Student: The target is a DUF5615 domain-containing protein from unclassified Bacteroidota. Its site spans a helical face, a strand and nearby loops, and the starting design is a 72-residue minibinder.

Target: MVPVLTDENLSGPIIQAIQQSEADLDLVRVQDIGLMGADDRRLLEWAAEQDRVLLTHDRETVPHFAYERIRRGEEVIGVVVIDDQVAPGQIVPKILSLIVQKDMDQFNNRVFFLSG

Starting binder: MDIEKEMGMKPPEEAKPIIEKLFKKFEKMSIEELDKKYDEAIKKKEKSEGLLKELYSNLSLIVIYLIHEKEQ

In silico complex, binder last:
């Protein structure tokens, strides 16, 4: 399982369902590390420093900052952009399929989009 | 492929045919060509307002998606 960072906008029900399904998952929330309201570039830097995949609902800035980091040769462990219009029961299995069954090198320098 | 479903995009109805056409065109491009299309889309997005800005925002996301699909 890859360690994850969730941004402040990721749905609480999704986080709860993930943790109920995978109690051993190393999941850290932005709220838990005092980075609420931080610039998305800071979140991507922190995630890279901590070897974490970023889970987010943000489809506006996070994917662009991640791509721009990658093409500058800066590390992005991985970003998963999760559709916020999909019920947790439909999207959580897809999230778990990525983070439980894939190795870190399968995430490295990639942006994934998950939807229903 | 239904890009709206794959990416969770919800473009305006007026833009859907244009987005679909451009997706099929971009799908055939190399990563190098797509990287150039990303820069073009960002520049046009910054100069645009309203529906056109939204179109170029959607196109830039499509380019990111395609680049990462090709790297798999």
């Amino acid at each position: 399982m890859v360690p994850v960072l969730t941004d402040e906008n990721l749905s609480g029900p999704i986080i709860q369902a993930i943790q109920q399904s995978e109690a051993d998952l190393d999941l850290v929330r932005v709220q838990d590390i005092g980075l609420m309201g931080a610039d998305d570039r800071r979140l991507l830097e922190w995630a890279a420093e901590q070897d974490r995949v970023l889970l987010t609902h943000d489809r506006e800035t996070v994917p662009h900052f991640a791509y721009e980091r990658i093409r500058r040769g800066e590390e992005v462990i991985g970003v998963v952009v999760i559709d916020d219009q999909v019920a947790p029961g439909q999207i959580v299995p897809k999230i778990l399929s990525l983070i439980v069954q894939k190795d870190m090198d399968q995430f490295n320098n990639r942006v994934f989009f998950l939807s229903g | 492929m239904d890009i709206e479903k794959e990416m969770g995009m919800k473009p305006p109805e007026e833009a859907k045919p244009i987005i679909e056409k451009l997706f099929k065109k971009f799908e055939k491009m190399s990563i190098e060509e797509l990287d150039k299309k990303y820069d073009e889309a960002i520049k046009k997005k910054e100069k645009s307002e309203g529906l056109l800005k939204e179109l170029y925002s959607n196109l830039s996301l499509i380019v990111i998606y395609l680049i990462h699909e090709k790297e798999q």

How is each swap in the binder judged?

Tutor: Against the incumbent, the best design so far. All the structures and binding effects we discuss are computed, not measured.

Student: Binder loop residue K10 forms a salt bridge with target D83 and rests against Q85, while I67, in helix 4, touches target Y67. K10->L + I67->E would impair recognition. True?

Tutor: True, predicted recognition is badly impaired, and no reliable pose emerges. Leucine cannot keep the salt bridge, and glutamate puts a charge against an aromatic ring, so either could be responsible.

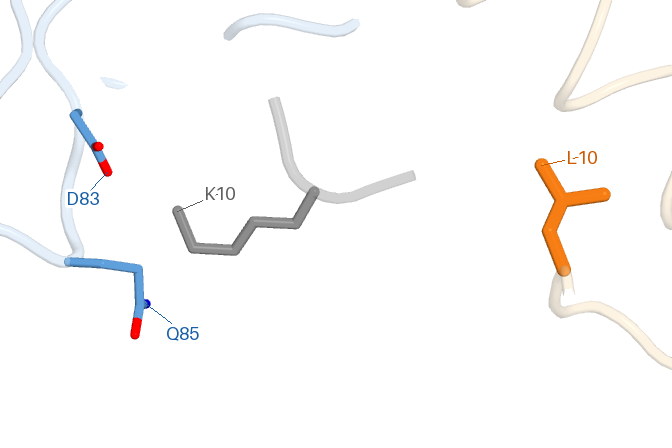
K10->L overlaid on the earlier pose near target D83 and Q85, with the old side chain gray, the new one orange and target residues blue. Only one of the repeated predictions is pictured each time, with dashes for its possible hydrogen bonds; only those that persist from model to model count as bonds in the text.

Student: I'm deciding whether to order K10->R, which replaces that same partner of target D83 and Q85. Does it bind better or worse?

Tutor: Better, by prediction, so it becomes the incumbent. Arginine keeps both contacts, although binder K5 loses its backbone hydrogen bond to target S115. The broader charged group may pair more readily with the aspartate.

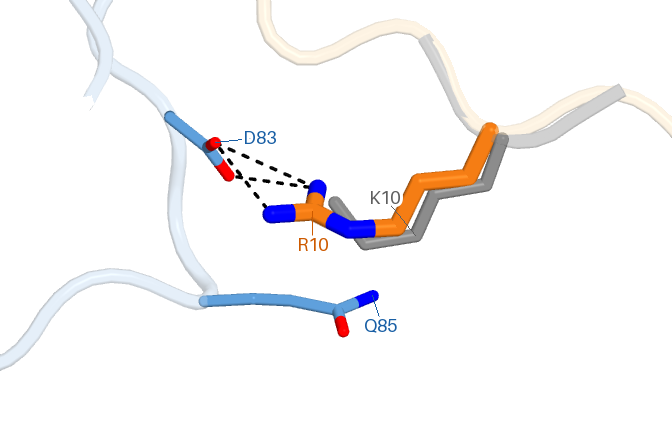
K10->R beside target D83 and Q85.

Student: In helix 4, H68 lies against target R110 and V111, and E71 grazes target N109. Is H68->T + E71->K likely to strengthen binding?

Tutor: Yes, the predictions say so, and both swaps carry forward. T68 keeps that packing and adds a hydrogen bond to the target's V111 backbone, while K71 meets target I70. Binder E69 gains a salt bridge to target R110. Binder Y38 shifts its hydrogen bond from target E68 to H64, which loses its bond to binder S60. Threonine's hydroxyl plausibly suits the strand backbone, but neither swap is isolated.

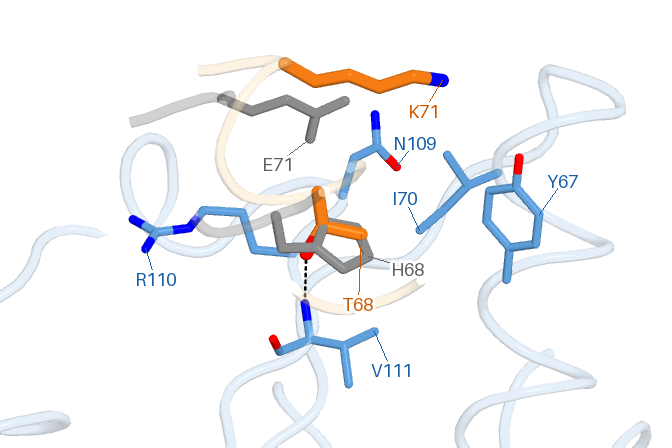
H68->T + E71->K among target Y67, I70, N109, R110 and V111.

Student: E6, in the binder's first helix, only brushes target F113. I'm curious whether E6->D leaves the target bound more firmly.

Tutor: No, about as firmly in the model, so the incumbent stays. D6 skims target F113, L114 and S115. Binder K5 gains packing with target G116, but T68's packing on target V111 and E69's salt bridge disappear. These changes may offset each other.

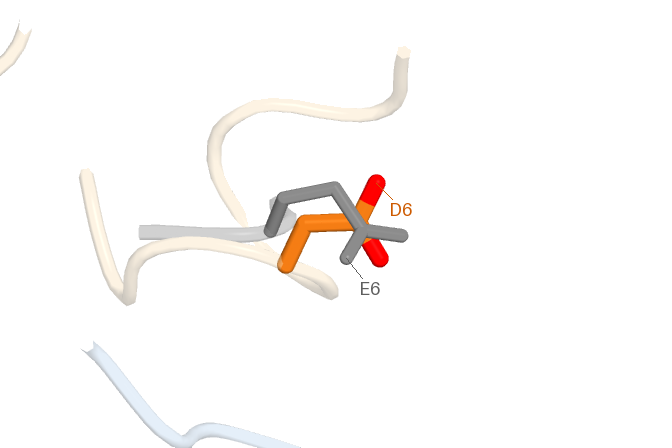
E6->D, with no target residue near enough to draw.

Student: Binder R10 pairs with target D83 and leans on Q85. I claim R10->D makes a better binder. Agree or disagree?

Tutor: Disagree; it is predicted to bind worse. D10 holds no lasting contact with the target. An acid cannot replace that salt bridge and is probably repelled by target D83.

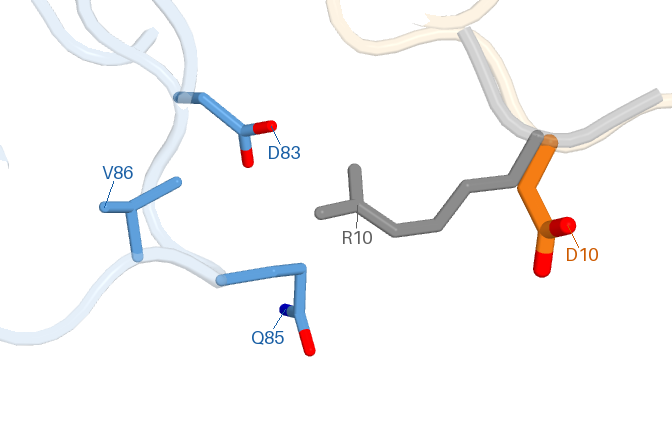
R10->D near target D83, Q85 and V86.

Student: Next door in the loop, M9 hardly reaches target R59. What is the net effect of M9->E?

Tutor: A large predicted loss. E9 finds no steady partner, despite the nearby arginine, and binder T68 loses its hydrogen bond to target V111. Methionine's faint contact doesn't explain so large a drop; perhaps it supports the binder's own loop.

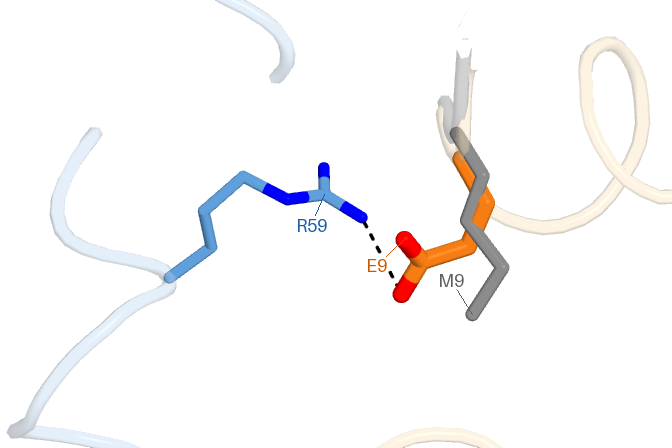
M9->E near target R59.

Student: D35, in helix 3, hydrogen-bonds to target Y67 and forms a salt bridge with target R71, while R10 holds target D83 and Q85. R10->K + D35->L would impair recognition. True?

Tutor: True, and severely, according to the prediction, which cannot place the binder with confidence. Lysine makes the salt bridge in the starting design, so suspicion falls mainly on leucine, which can make neither of D35's polar contacts. That remains an inference.

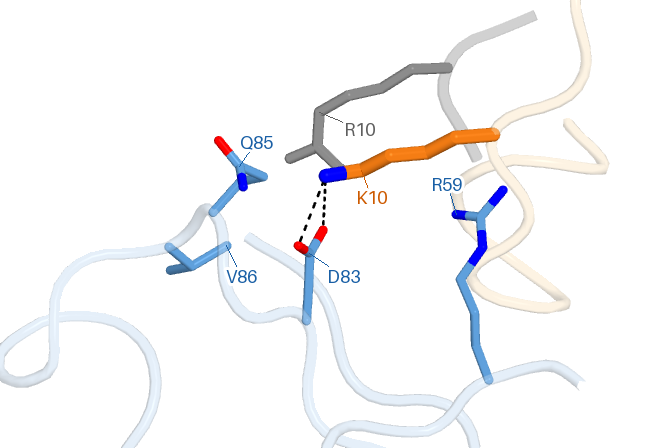
R10->K with target R59, D83, Q85 and V86.

Student: Suppose I order R10->Q + D35->E, changing those same partners of target D83 and R71. Better or worse?

Tutor: Much worse; expected binding drops sharply. Q10 has no stable contact, E35 only grazes target Y67 and R71, and T68 stops packing against target V111. Glutamine lacks the positive charge, and glutamate may be too long here, though their shares can't be separated.

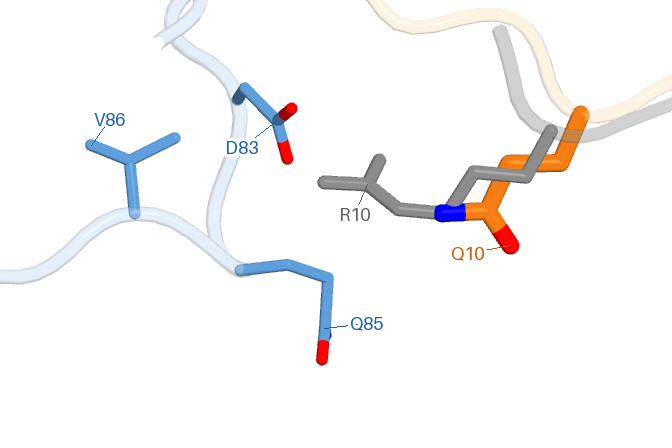
R10->Q near target D83, Q85 and V86.

Student: Binder K5 just brushes target S115, and binder I42 just brushes target H64. Is K5->Y + I42->P likely to strengthen binding?

Tutor: No, it is predicted to weaken it greatly. Y5 makes a backbone hydrogen bond to target S115, and both packs against G116 and bonds to its backbone, while P42 has no steady contact. Proline probably distorts helix 3, outweighing those additions.

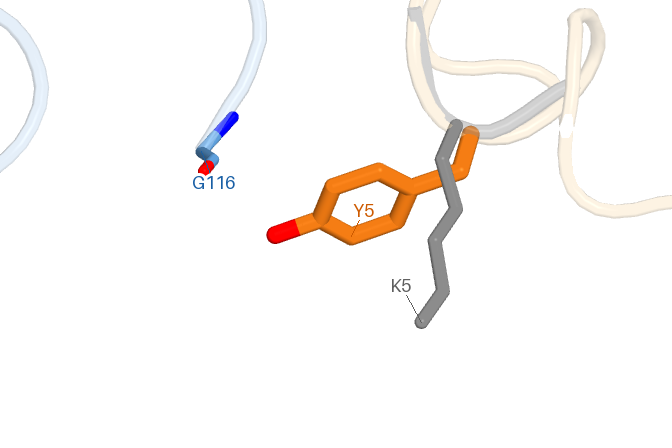
K5->Y beside target G116.

Student: Y38, in helix 3, nestles against target H64, Y67 and R71 and hydrogen-bonds to that histidine. Does Y38->L leave the target bound more firmly?

Tutor: No, less firmly, as modelled. L38 retains only target Y67. Binder I42 and S60 pick up target H64, and binder K45 pairs with target E60, without making up the loss. Leucine seems too small to cover what a ring covers.

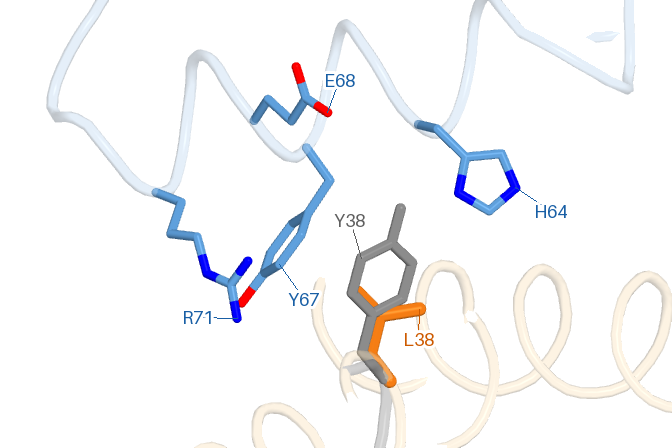
Y38->L among target H64, Y67, E68 and R71.

Student: Back to M9 and its faint touch on target R59. My claim is that M9->R beats the incumbent. Agree?

Tutor: Disagree; computed binding is far worse. R9 presses against target R59, putting like charges together. Binder R10 loses target D83 and Q85, and T68 loses its packing on target V111. Repulsion may contribute, but since glutamate also fares badly, this position probably dislikes either charge.

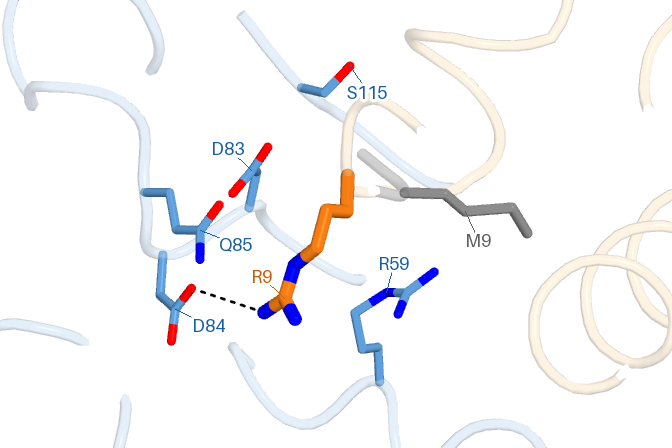
M9->R with target R59, D83, D84, Q85 and S115.

Student: Binder D39 forms a salt bridge with target R71, as R10 does with target D83. What is the net effect of R10->W + D39->R?

Tutor: A heavy loss in predicted binding. W10 lies against target R59, D83 and S115, and R39 sits near the like-charged target R71. Target R59 gains contacts with binder N58 and L61 but loses its backbone hydrogen bond with binder M7. The added packing apparently cannot replace the charge pairs.

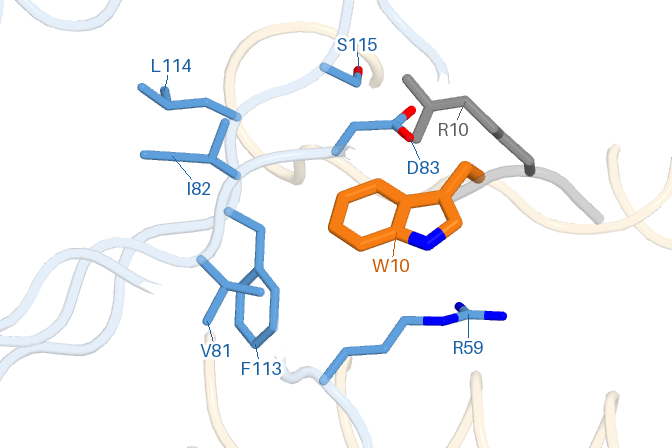
R10->W, with the old binder overlaid on the new pose, near target R59, D83, F113 and S115.

Student: T68 touches target R110 and V111 and bonds to the latter's backbone, and R10 still pairs with target D83. R10->N + T68->V would impair recognition. True?

Tutor: True, modelled recognition falls steeply. N10 merely skims target R59, and V68 contacts target Y67 and I70 instead of the strand. Binder I64 loses target V111, and E69 loses its salt bridge. Valine resembles threonine without the hydroxyl, which suggests the hydrogen bond matters, but losing R10 confounds the comparison.

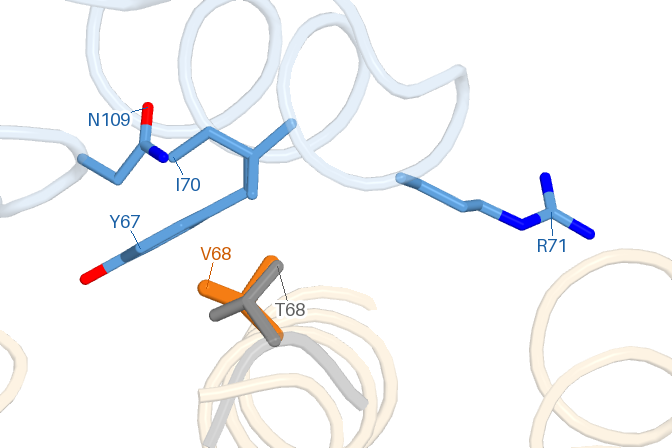
T68->V, with the old binder overlaid on the new pose, near target Y67, I70, R71 and N109.

Student: In helix 4, L61 sits on target P63 and F113, and I64 on target P63, H64, Y67 and V111. If I order L61->V + I64->P, should I expect better or worse binding?

Tutor: Expect far worse, with no trustworthy pose. Proline likely disrupts the helix at the center of the interface, and valine may fall short of leucine's reach.

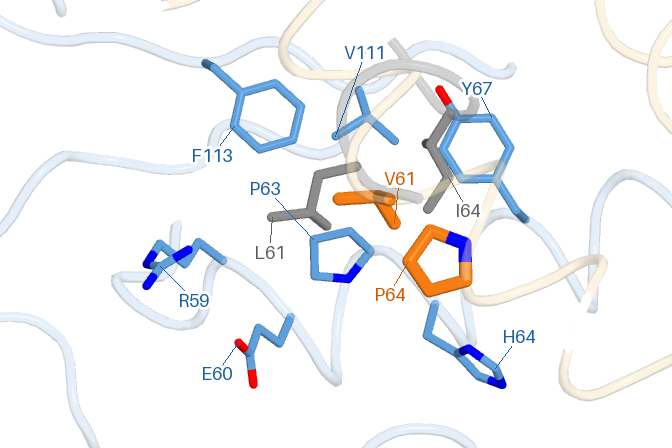
L61->V + I64->P facing target P63, H64, Y67, V111 and F113.

Student: Binder Y38 covers target H64, Y67 and R71, and binder D39 pairs with that arginine. Is Y38->W + D39->E likely to strengthen binding?

Tutor: Yes, predicted binding improves, making this the incumbent. W38 covers the same residues without tyrosine's hydrogen bond, and E39 keeps the salt bridge. Binder I42 now packs against target H64, T68 reaches target F112, and K71 bonds to the target's N109 backbone. Binder I64 loses target H64, and E69 and Q72 lose target R110. A broader ring may fit this face better, though either swap could supply the gain.

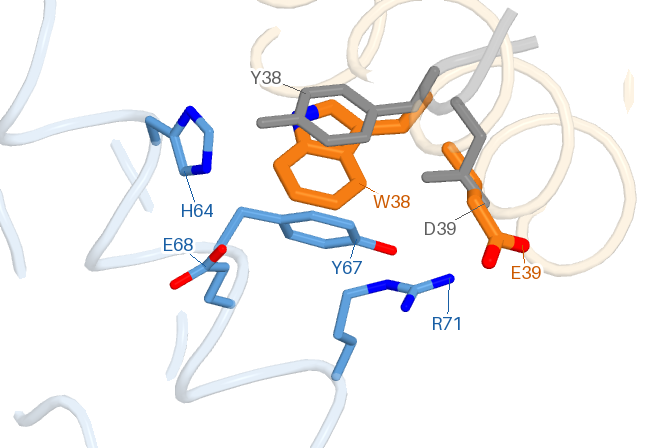
Y38->W + D39->E against target H64, Y67, E68 and R71.

Student: Binder K5 lightly touches target S115 and G116, as M9 does target R59. I wonder whether K5->L + M9->I holds the target more firmly.

Tutor: No, about as firmly by prediction, so neither is kept. L5 makes a backbone hydrogen bond to target S115, and I9 has no persistent contact. That fits the idea that position 9 needs a hydrophobic side chain more than a partner on the target.

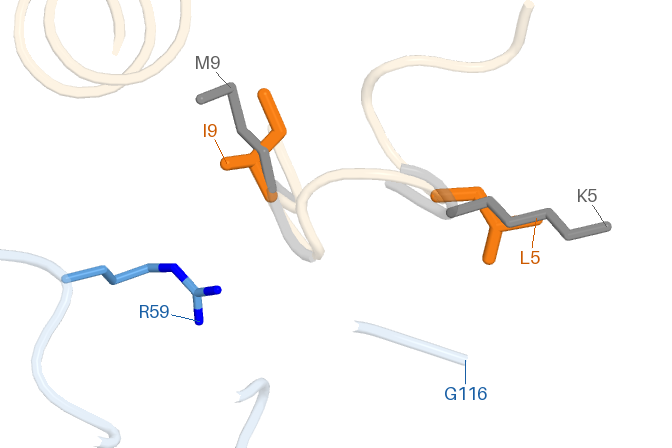
K5->L + M9->I near target R59 and G116.

Student: Which design comes out best overall?

Tutor: The one carrying K10->R + Y38->W + D39->E + H68->T + E71->K. It is predicted to bind far better than the start, with a confidently modelled interface.

Final binder: MDIEKEMGMRPPEEAKPIIEKLFKKFEKMSIEELDKKWEEAIKKKEKSEGLLKELYSNLSLIVIYLITEKKQ

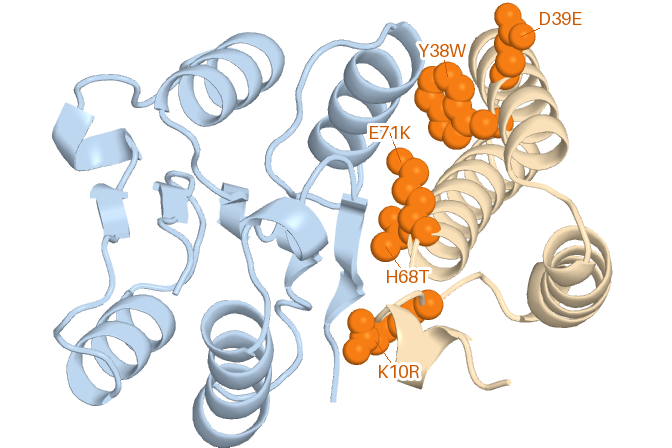
The whole final complex, with the target pale blue, the binder pale orange and side chains that differ from the start as orange spheres.

Student: So what does this target want from a binder?

Tutor: The predictions favor a hydrophobic face on helix 4, with binder L61, I64, Y65 and I67 covering target P63, Y67, V111 and F113. Beside it, they favor T68 and K71, introduced together, which hydrogen-bond to the target backbone at V111 and N109.

On helix 3, they favor a large aromatic at 38, against target H64, Y67 and R71, flanked by the acids D35 and E39, which pair with that arginine. In the binder's loop, they favor a positive residue at 10, preferably arginine, for target D83, and a hydrophobic one at 9. Binder M7 contacts target R59 and F113 but, like Y65, is never varied.

They disfavor a charge at 9, an acid at 10 and leucine in place of the ring at 38. On the weaker evidence of paired swaps, they also disfavor proline within helix 3 or 4, replacing D35, a positive charge at 39, an acid at 67 and losing the hydroxyl at 68.